The target is a DUF6406 domain-containing protein from a Streptomyces species, possibly just one domain of it: MAFEEVRVNRGVVARARNGRIGGKGSTKATADRPARVQLALIPKDGDTREVVLGEGDTFELGGDTYQVAEIKHHSTWTVTLRLVQ

The starting binder is an antibody Fv: VH: EVQLQESGPSLVKPSQTLSLTCSVTGDSKSSISLSWIRKFPGNKLEYMGYINVFGEPGYHPSLKSRISITRDTSKNQYYLQLNSVTTEDTATYYCASFLGDVWGAGTTVTVSS VL: DIVLTQSPATLSVTPGDSVSLSCRASQSSDDNLHWYQQKSHESPRLLIKYADILHSGIPSRFSGSGSGTDFTLSINSVETEDFGMYFCQQSNNDLDTFGGGTKLEIK

Computed backbone of the complex, before any changes:
């Protein structure tokens, strides 16, 4: 069984097997709050929705469940999403 | 339902700063991503920039040197500031939500002596 | 900078006709292409997002297609309420732009 990862860079719409995922913002972690990312979830069928997620959070897209595996901040930001289950 | 309304001066002199406010009302208990768009005479649209849910702005490169987009979450208000205006900045200014599913009614700004 | 070229500039039709409006990007937009309608004295209204996804509440006679650099908005059986301006918009990190528009008018 292969694990699918989707990488979303700032301002890019990435393709996933059952939709698309766009990145619109991110914040670094603080002492009291983990890093967070704002994503657009774009299913092949149905409405696009906006979510705010931290590392370890899950979401569904087109019947698939993904987990936010990592949020990195360098000169910009990227997020790695891992298909789970 | 979220509603957006632009406000500000209808006339600004060249070289001055244009300042507009977008007030958000309705069922908005949290910050939204908000964009500013303007429509020139002649039916041309220009995307000016946005501010995301975290308060970070992004600007169209053609305006980056003179635009500022900010917000006050306690007032549920979003602000556009455009410095050093010229007559070429005469337009109808709109605020809009993420992906443009909610728009304000627009406010017309004339830049003239 | 991505330039969006819309054609035709004006399209004159009779209600009941089916029409197609073109939007061509100067470089690939990766399906980050959206369609808006604007009637006189109204704010723009989102019709199609991400090239081919119909926005909620938009009549099914509207549809979008295309990818890469060539995109089409189709209106099946134009109704009198459909006359007005149509704009395409591409979005990416720092280069959101609008096309010049197509005016759909009654013949």

The site lies mostly on target strands, with a loop from Lys44 to Thr48. It offers hydrophobic side chains (Val13, Ala40, Ile42, Val52), basic ones (Arg15, Arg20, Lys24) and polar or acidic ones (Gln38, Asp47, Glu50). Numbering runs sequentially along each chain, not by an antibody scheme. All structures and outcomes here are computed predictions, not laboratory measurements.

## Step 1: Four changes across both chains

Heavy-chain Phe98→Ile with light-chain Lys49→Ser, Asp52→Trp and Asn92→Arg is predicted to be very harmful. In the starting design, Phe98 rests against target Lys24, Ala40 and Glu50, and Asp52 forms a salt bridge with target Arg20, while Lys49 and Asn92 only graze the surface. The variant cannot be placed reliably, so its contacts are unknown. Tryptophan cannot keep that salt bridge, but no single change can be blamed.

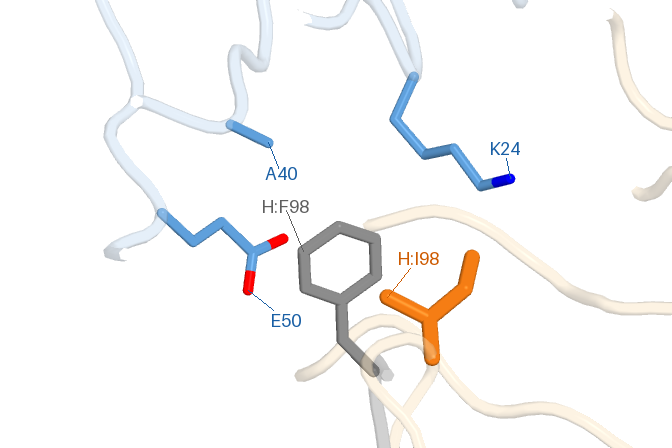
Heavy-chain Phe98→Ile overlaid on the earlier pose, with the old side chain gray, the new one orange, and target Lys24, Ala40 and Glu50 blue. In every panel, a dashed line is a polar contact in that particular model; the text follows the consensus of the predictions, so the two can differ.

## Step 2: Heavy-chain 99 and light-chain 50

Pairing heavy-chain Leu99→His with light-chain Tyr50→Asn is predicted to be strongly harmful. Leu99 lies against target Thr48, while Tyr50 covers target Val13 and Ile42 and has a backbone hydrogen bond with Arg20. No dependable complex emerges. Both replacements are more polar, so lost hydrophobic packing is a plausible cause.

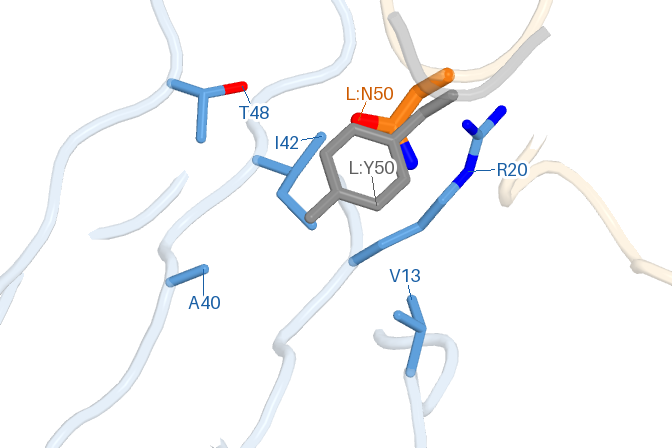
Light-chain Tyr50→Asn overlaid on the earlier pose, near target Val13, Arg20 and Ile42.

## Step 3: Heavy-chain 53 and light-chain 49

Heavy-chain Val53→Glu plus light-chain Lys49→Ser is predicted to do considerable harm. Val53 sits against target Gln38 and shares a backbone hydrogen bond with it; Lys49 just brushes target Thr48. A charged glutamate may be costly to bury there, but the new arrangement is uncertain and the serine could also be responsible.

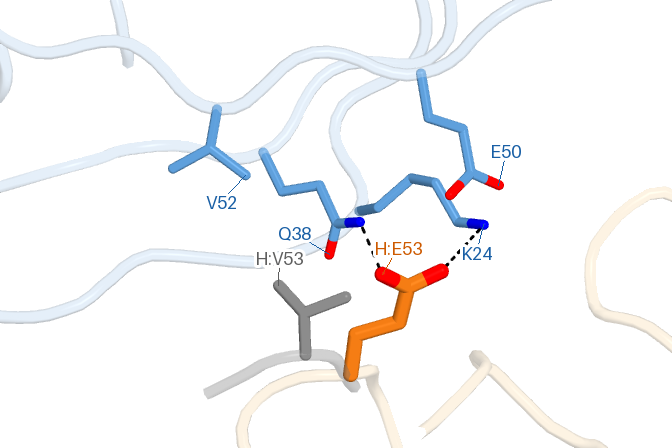
Heavy-chain Val53→Glu with target Lys24, Gln38, Glu50 and Val52.

## Step 4: Light-chain 55

On its own, light-chain His55→Gln is predicted to be harmful. This CDR-L2 histidine has no lasting contact with the target, and the variant has no trustworthy placement, so the contacts do not explain the loss.

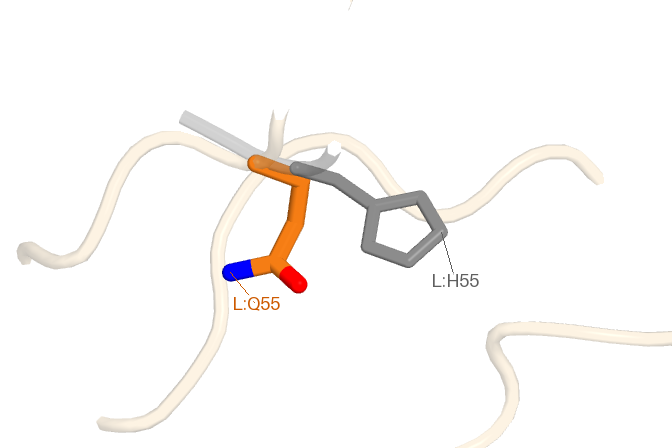
Light-chain His55→Gln, with no target residue close enough to draw.

## Step 5: CDR-H3, CDR-L1 and CDR-L2

Combining heavy-chain Phe98→His with light-chain Asp31→Glu, Tyr50→Arg and Ile53→Ala is predicted to be very harmful. The set alters both aromatic contacts described above, the salt bridge from Asp31 to target Arg15, and Ile53's faint touch on target Arg20 and Ile42. Arginine at 50 would bring positive charge near target Arg20, making it one suspect, though there is no reliable structure to check.

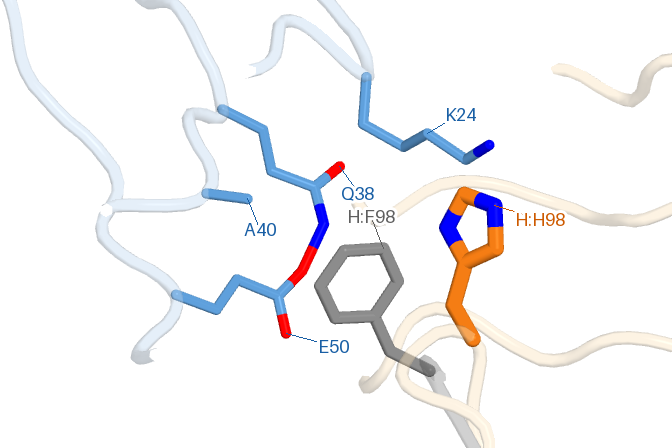
Heavy-chain Phe98→His overlaid on the earlier pose, near target Lys24, Gln38, Ala40 and Glu50.

## Step 6: Light-chain 53

Light-chain Ile53→Asp is predicted to be highly harmful in the starting design. The isoleucine only skims target Arg20 and Ile42, yet with aspartate the Fv no longer settles convincingly on the target. Such slight contacts do not account for so large a drop.

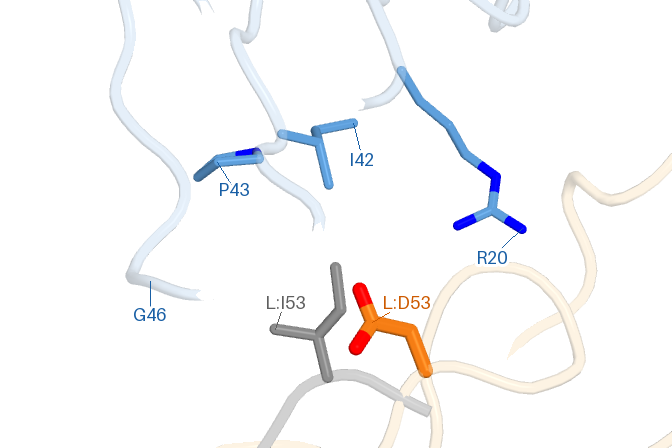
Light-chain Ile53→Asp with target Arg20, Ile42, Pro43 and Gly46.

## Step 7: Heavy-chain 54

The prediction for heavy-chain Phe54→Tyr is that it is very harmful. This CDR-H2 ring nestles among target Gly25, Ser26, Thr27, Arg36, Val37, Gln38 and Val52. Tyrosine adds only a hydroxyl, yet leaves the complex poorly defined. The likely reading is a snug pocket with neither room nor a hydrogen-bond partner for that group.

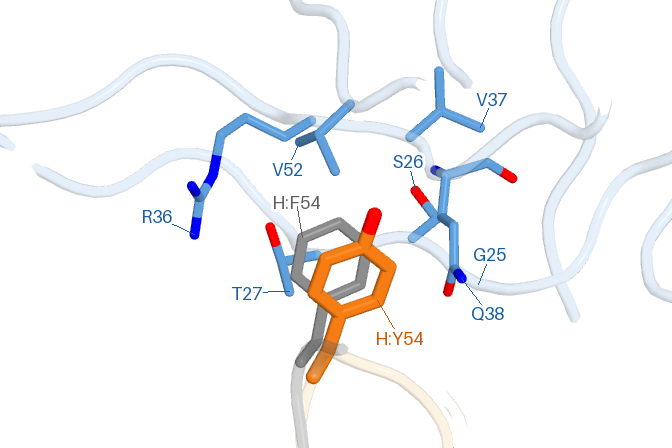
Heavy-chain Phe54→Tyr overlaid on the earlier pose, among target Gly25 to Thr27, Arg36 to Gln38, and Val52.

## Step 8: Light-chain 52

Light-chain Asp52→Asn is predicted to be harmful. The aspartate pairs with target Arg20, and asparagine keeps its shape while removing its charge. The new contacts cannot be read with confidence, but the result suggests that the charge itself matters.

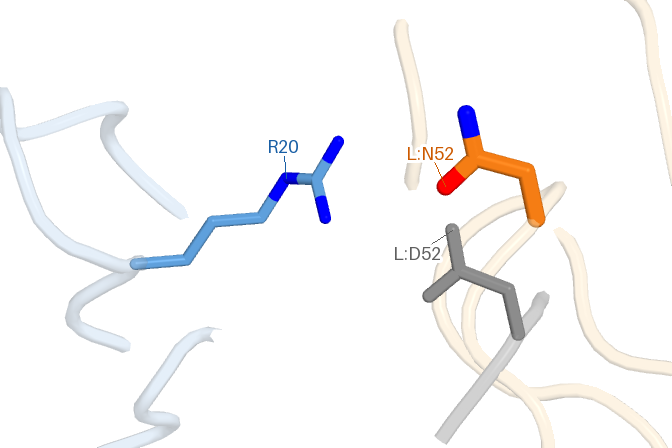
Light-chain Asp52→Asn beside target Arg20.

## Step 9: CDR-H1, CDR-H2 and CDR-L2

Together, heavy-chain Ser31→Arg and Val53→Ala and light-chain His55→Gln are predicted to be helpful. Arg31 just reaches target Glu50, where serine had no steady contact. Ala53 keeps valine's packing and backbone hydrogen bond with target Gln38, and Gln55 still has no steady partner. Nearby, heavy-chain Ser33 gains a backbone hydrogen bond to target Glu50.

CDR-H1 may now sit better against the target strand. Since Gln55 was harmful alone, the heavy-chain changes are the likelier source, though neither is isolated. All three carry forward in the best design so far.

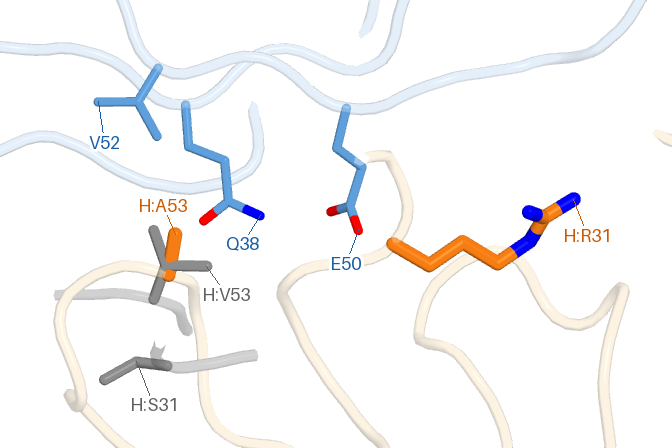
Heavy-chain Val53→Ala and Ser31→Arg with target Gln38, Glu50 and Val52.

## Step 10: Heavy-chain 32 and light-chain 56

Heavy-chain Ile32→His with light-chain Ser56→Gln is predicted to be harmless but no improvement. His32 keeps isoleucine's contacts with target Glu50, adds a hydrogen bond to its backbone, and extends to Val51 and Val52. Meanwhile, position 56 loses its faint contact with target Asp47, and light-chain Asn32 leaves target Val13. Gains and losses may cancel, and neither change is kept.

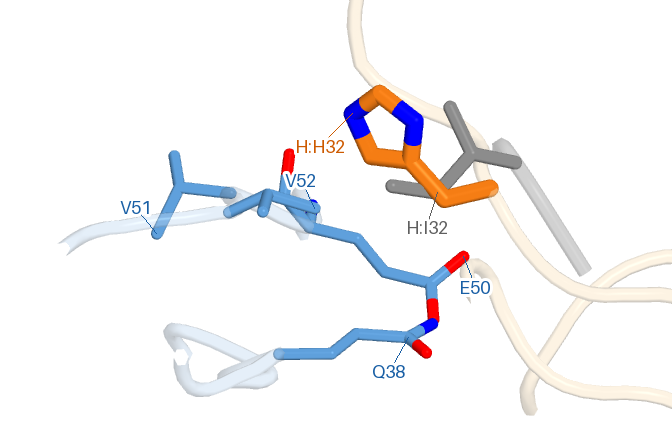
Heavy-chain Ile32→His with target Gln38, Glu50, Val51 and Val52.

## Step 11: Light-chain 50

By itself, light-chain Tyr50→Lys is predicted to be severely harmful. In the best design so far, the ring lies across target Val13, Arg20 and Ile42; with lysine, no credible placement is found. A flexible, positive side chain probably covers this patch poorly and repels Arg20. That fits the losses with asparagine and arginine here, although those came with other changes.

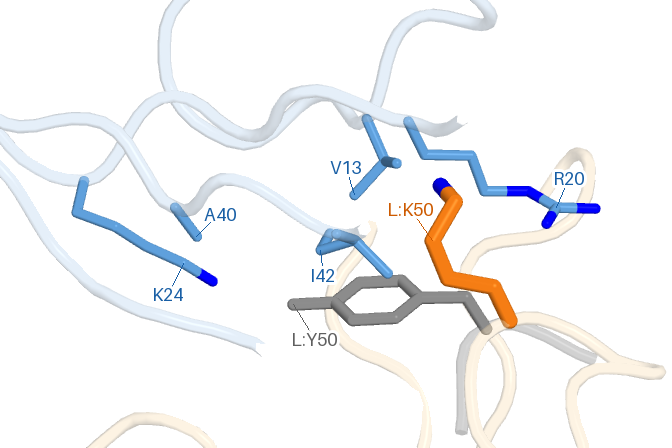
Light-chain Tyr50→Lys overlaid on the earlier pose, near target Val13, Arg20, Lys24 and Ile42.

## Step 12: CDR-H1, CDR-H2 and CDR-L3

Heavy-chain Ser30→Lys and Phe54→Trp, with light-chain Asn93→Gln, are predicted to be very harmful. Ser30 touches target Arg49 and pairs backbone to backbone with Glu50, Phe54 fills its pocket, and Asn93 grazes target Gly11. The variant's geometry is unresolved. Tryptophan may overfill the pocket, consistent with the tyrosine result, but lysine beside target Arg49 could also hurt.

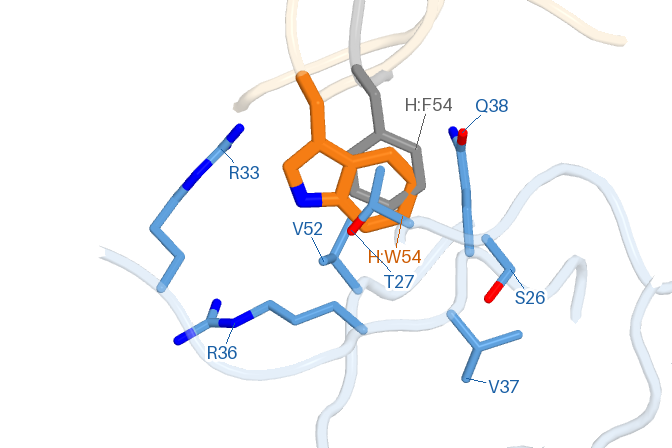
Heavy-chain Phe54→Trp with target residues including Ser26, Thr27, Arg36, Gln38 and Val52.

## Step 13: Heavy-chain 98

Heavy-chain Phe98→Ala is predicted to be harmless, leaving the design about level. The ring's packing against target Lys24 gives way to a slight touch on Glu50. Heavy-chain Leu99 picks up target Arg49, while light-chain Lys49 loses a hydrogen bond to target Thr48. The ring seems dispensable in this background, which cautions against blaming position 98 for steps 1 and 5. The best design so far retains phenylalanine.

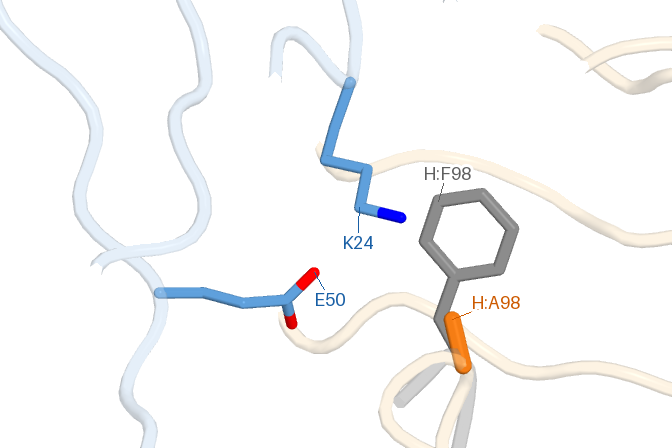
Heavy-chain Phe98→Ala with target Lys24 and Glu50.

## Step 14: Light-chain 53 again

Light-chain Ile53→Asp is this time predicted to be helpful, and it is kept. Isoleucine now leans on target Arg20, and aspartate turns that contact into a salt bridge. Heavy-chain Ile32 and Phe98 gain packing on target Val51 and Ile42, respectively. Light-chain Asn32, Lys49 and Asp94 lose their respective interactions with target Val13, Thr48 and Arg10.

The same change was highly harmful in step 6, and only the step 9 changes separate the two backgrounds. They may position CDR-L2 so that the charge pairing pays off. A result in one background need not hold in another.

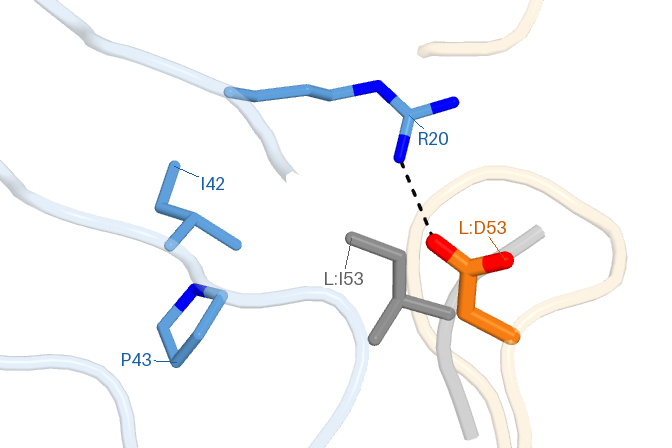
Light-chain Ile53→Asp with target Arg20, Ile42 and Pro43.

## Step 15: CDR-H1 and CDR-L2

The set of heavy-chain Lys29→Arg and Ile32→Leu with light-chain Leu54→Ile and Ser56→His is predicted to be helpful. Arg29 skims target Glu50 as lysine did, and Leu32 preserves the contacts with Glu50 and Val51. Neither Ile54 nor His56 holds a steady contact, so serine's brush with target Asp47 is gone. Light-chain Asp94 regains its salt bridge with target Arg10, but otherwise the contacts explain little. All four changes carry forward.

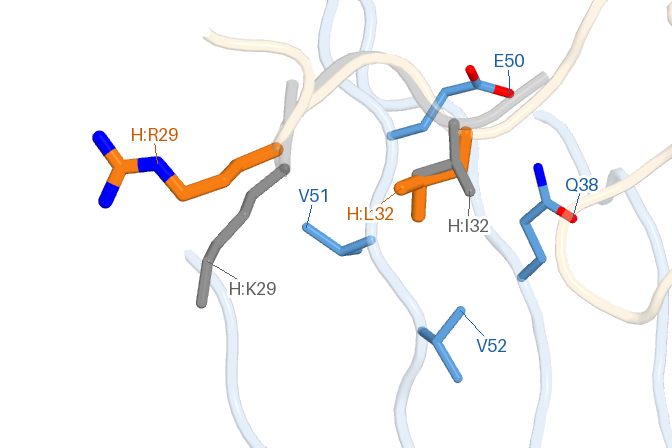
Heavy-chain Ile32→Leu and Lys29→Arg with target Gln38, Glu50, Val51 and Val52.

## Step 16: Heavy-chain 101 and light-chain 95

Heavy-chain Asp101→Ala plus light-chain Leu95→Pro is predicted to be helpful, and both are kept. Neither original residue has a steady target contact; afterwards, Ala101 lightly meets target Asp47 and Thr48, while Pro95 still has none. Heavy-chain Arg31 now forms a salt bridge with target Asp47 and hydrogen bonds to Thr48's backbone and side chain, although light-chain Asp94 loses target Arg10 again.

Removing a negative charge may let the acidic target loop approach and free Arg31 to engage it. Proline could also contribute by stiffening CDR-L3, and the two effects are not separated.

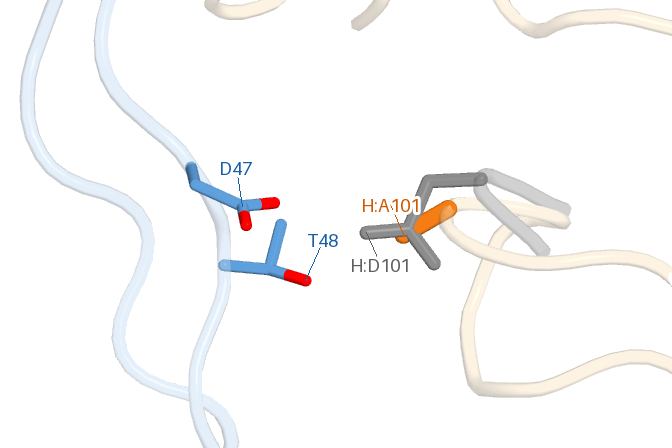
Heavy-chain Asp101→Ala with target Asp47 and Thr48.

## The resulting design and what the target favors

Step 16 gives the best design overall, predicted to be far better than the start and to have a confidently modelled interface: VH: EVQLQESGPSLVKPSQTLSLTCSVTGDSRSRLSLSWIRKFPGNKLEYMGYINAFGEPGYHPSLKSRISITRDTSKNQYYLQLNSVTTEDTATYYCASFLGAVWGAGTTVTVSS VL: DIVLTQSPATLSVTPGDSVSLSCRASQSSDDNLHWYQQKSHESPRLLIKYADDIQHGIPSRFSGSGSGTDFTLSINSVETEDFGMYFCQQSNNDPDTFGGGTKLEIK

It carries heavy-chain Arg29, Arg31, Leu32, Ala53 and Ala101, and light-chain Asp53, Ile54, Gln55, His56 and Pro95.

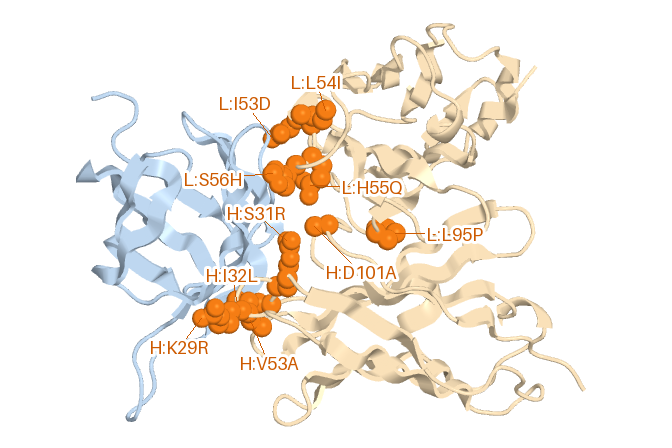
The final complex, with the target pale blue, the binder pale orange and side chains that differ from the start as orange spheres.

The predictions favor two aromatic anchors: heavy-chain Phe54 in the pocket around target Gly25 to Thr27 and Arg36 to Gln38, and light-chain Tyr50 over target Val13, Arg20 and Ile42. They also favor backbone hydrogen bonds from heavy-chain Ser30, Leu32 and Ser33 to target Glu50, with Arg31 reaching target Asp47 and Thr48. Heavy-chain position 32 appears to accept several side chains, and alanine suffices at heavy-chain 53 and, where tested, 98.

On the light chain, the predictions favor acidic residues facing the target's basic ones. In the final model, Asp30 and Asp31 pair with target Arg15, Asp31 also takes Arg20, and Asp52 has shifted to Lys44. Light-chain residues 53 to 56 follow the target loop from Lys44 to Asp47. Asp53 now hydrogen-bonds to the backbone of target Asp45 despite their like charges, and its value depends on the surrounding sequence.

The changes to avoid, by these predictions, are enlarging heavy-chain Phe54, replacing light-chain Tyr50 with a positive side chain, and neutralizing light-chain Asp52. Less certainly, because they were tested only in combination, acidic residues at heavy-chain 53 and 101 also look unfavorable.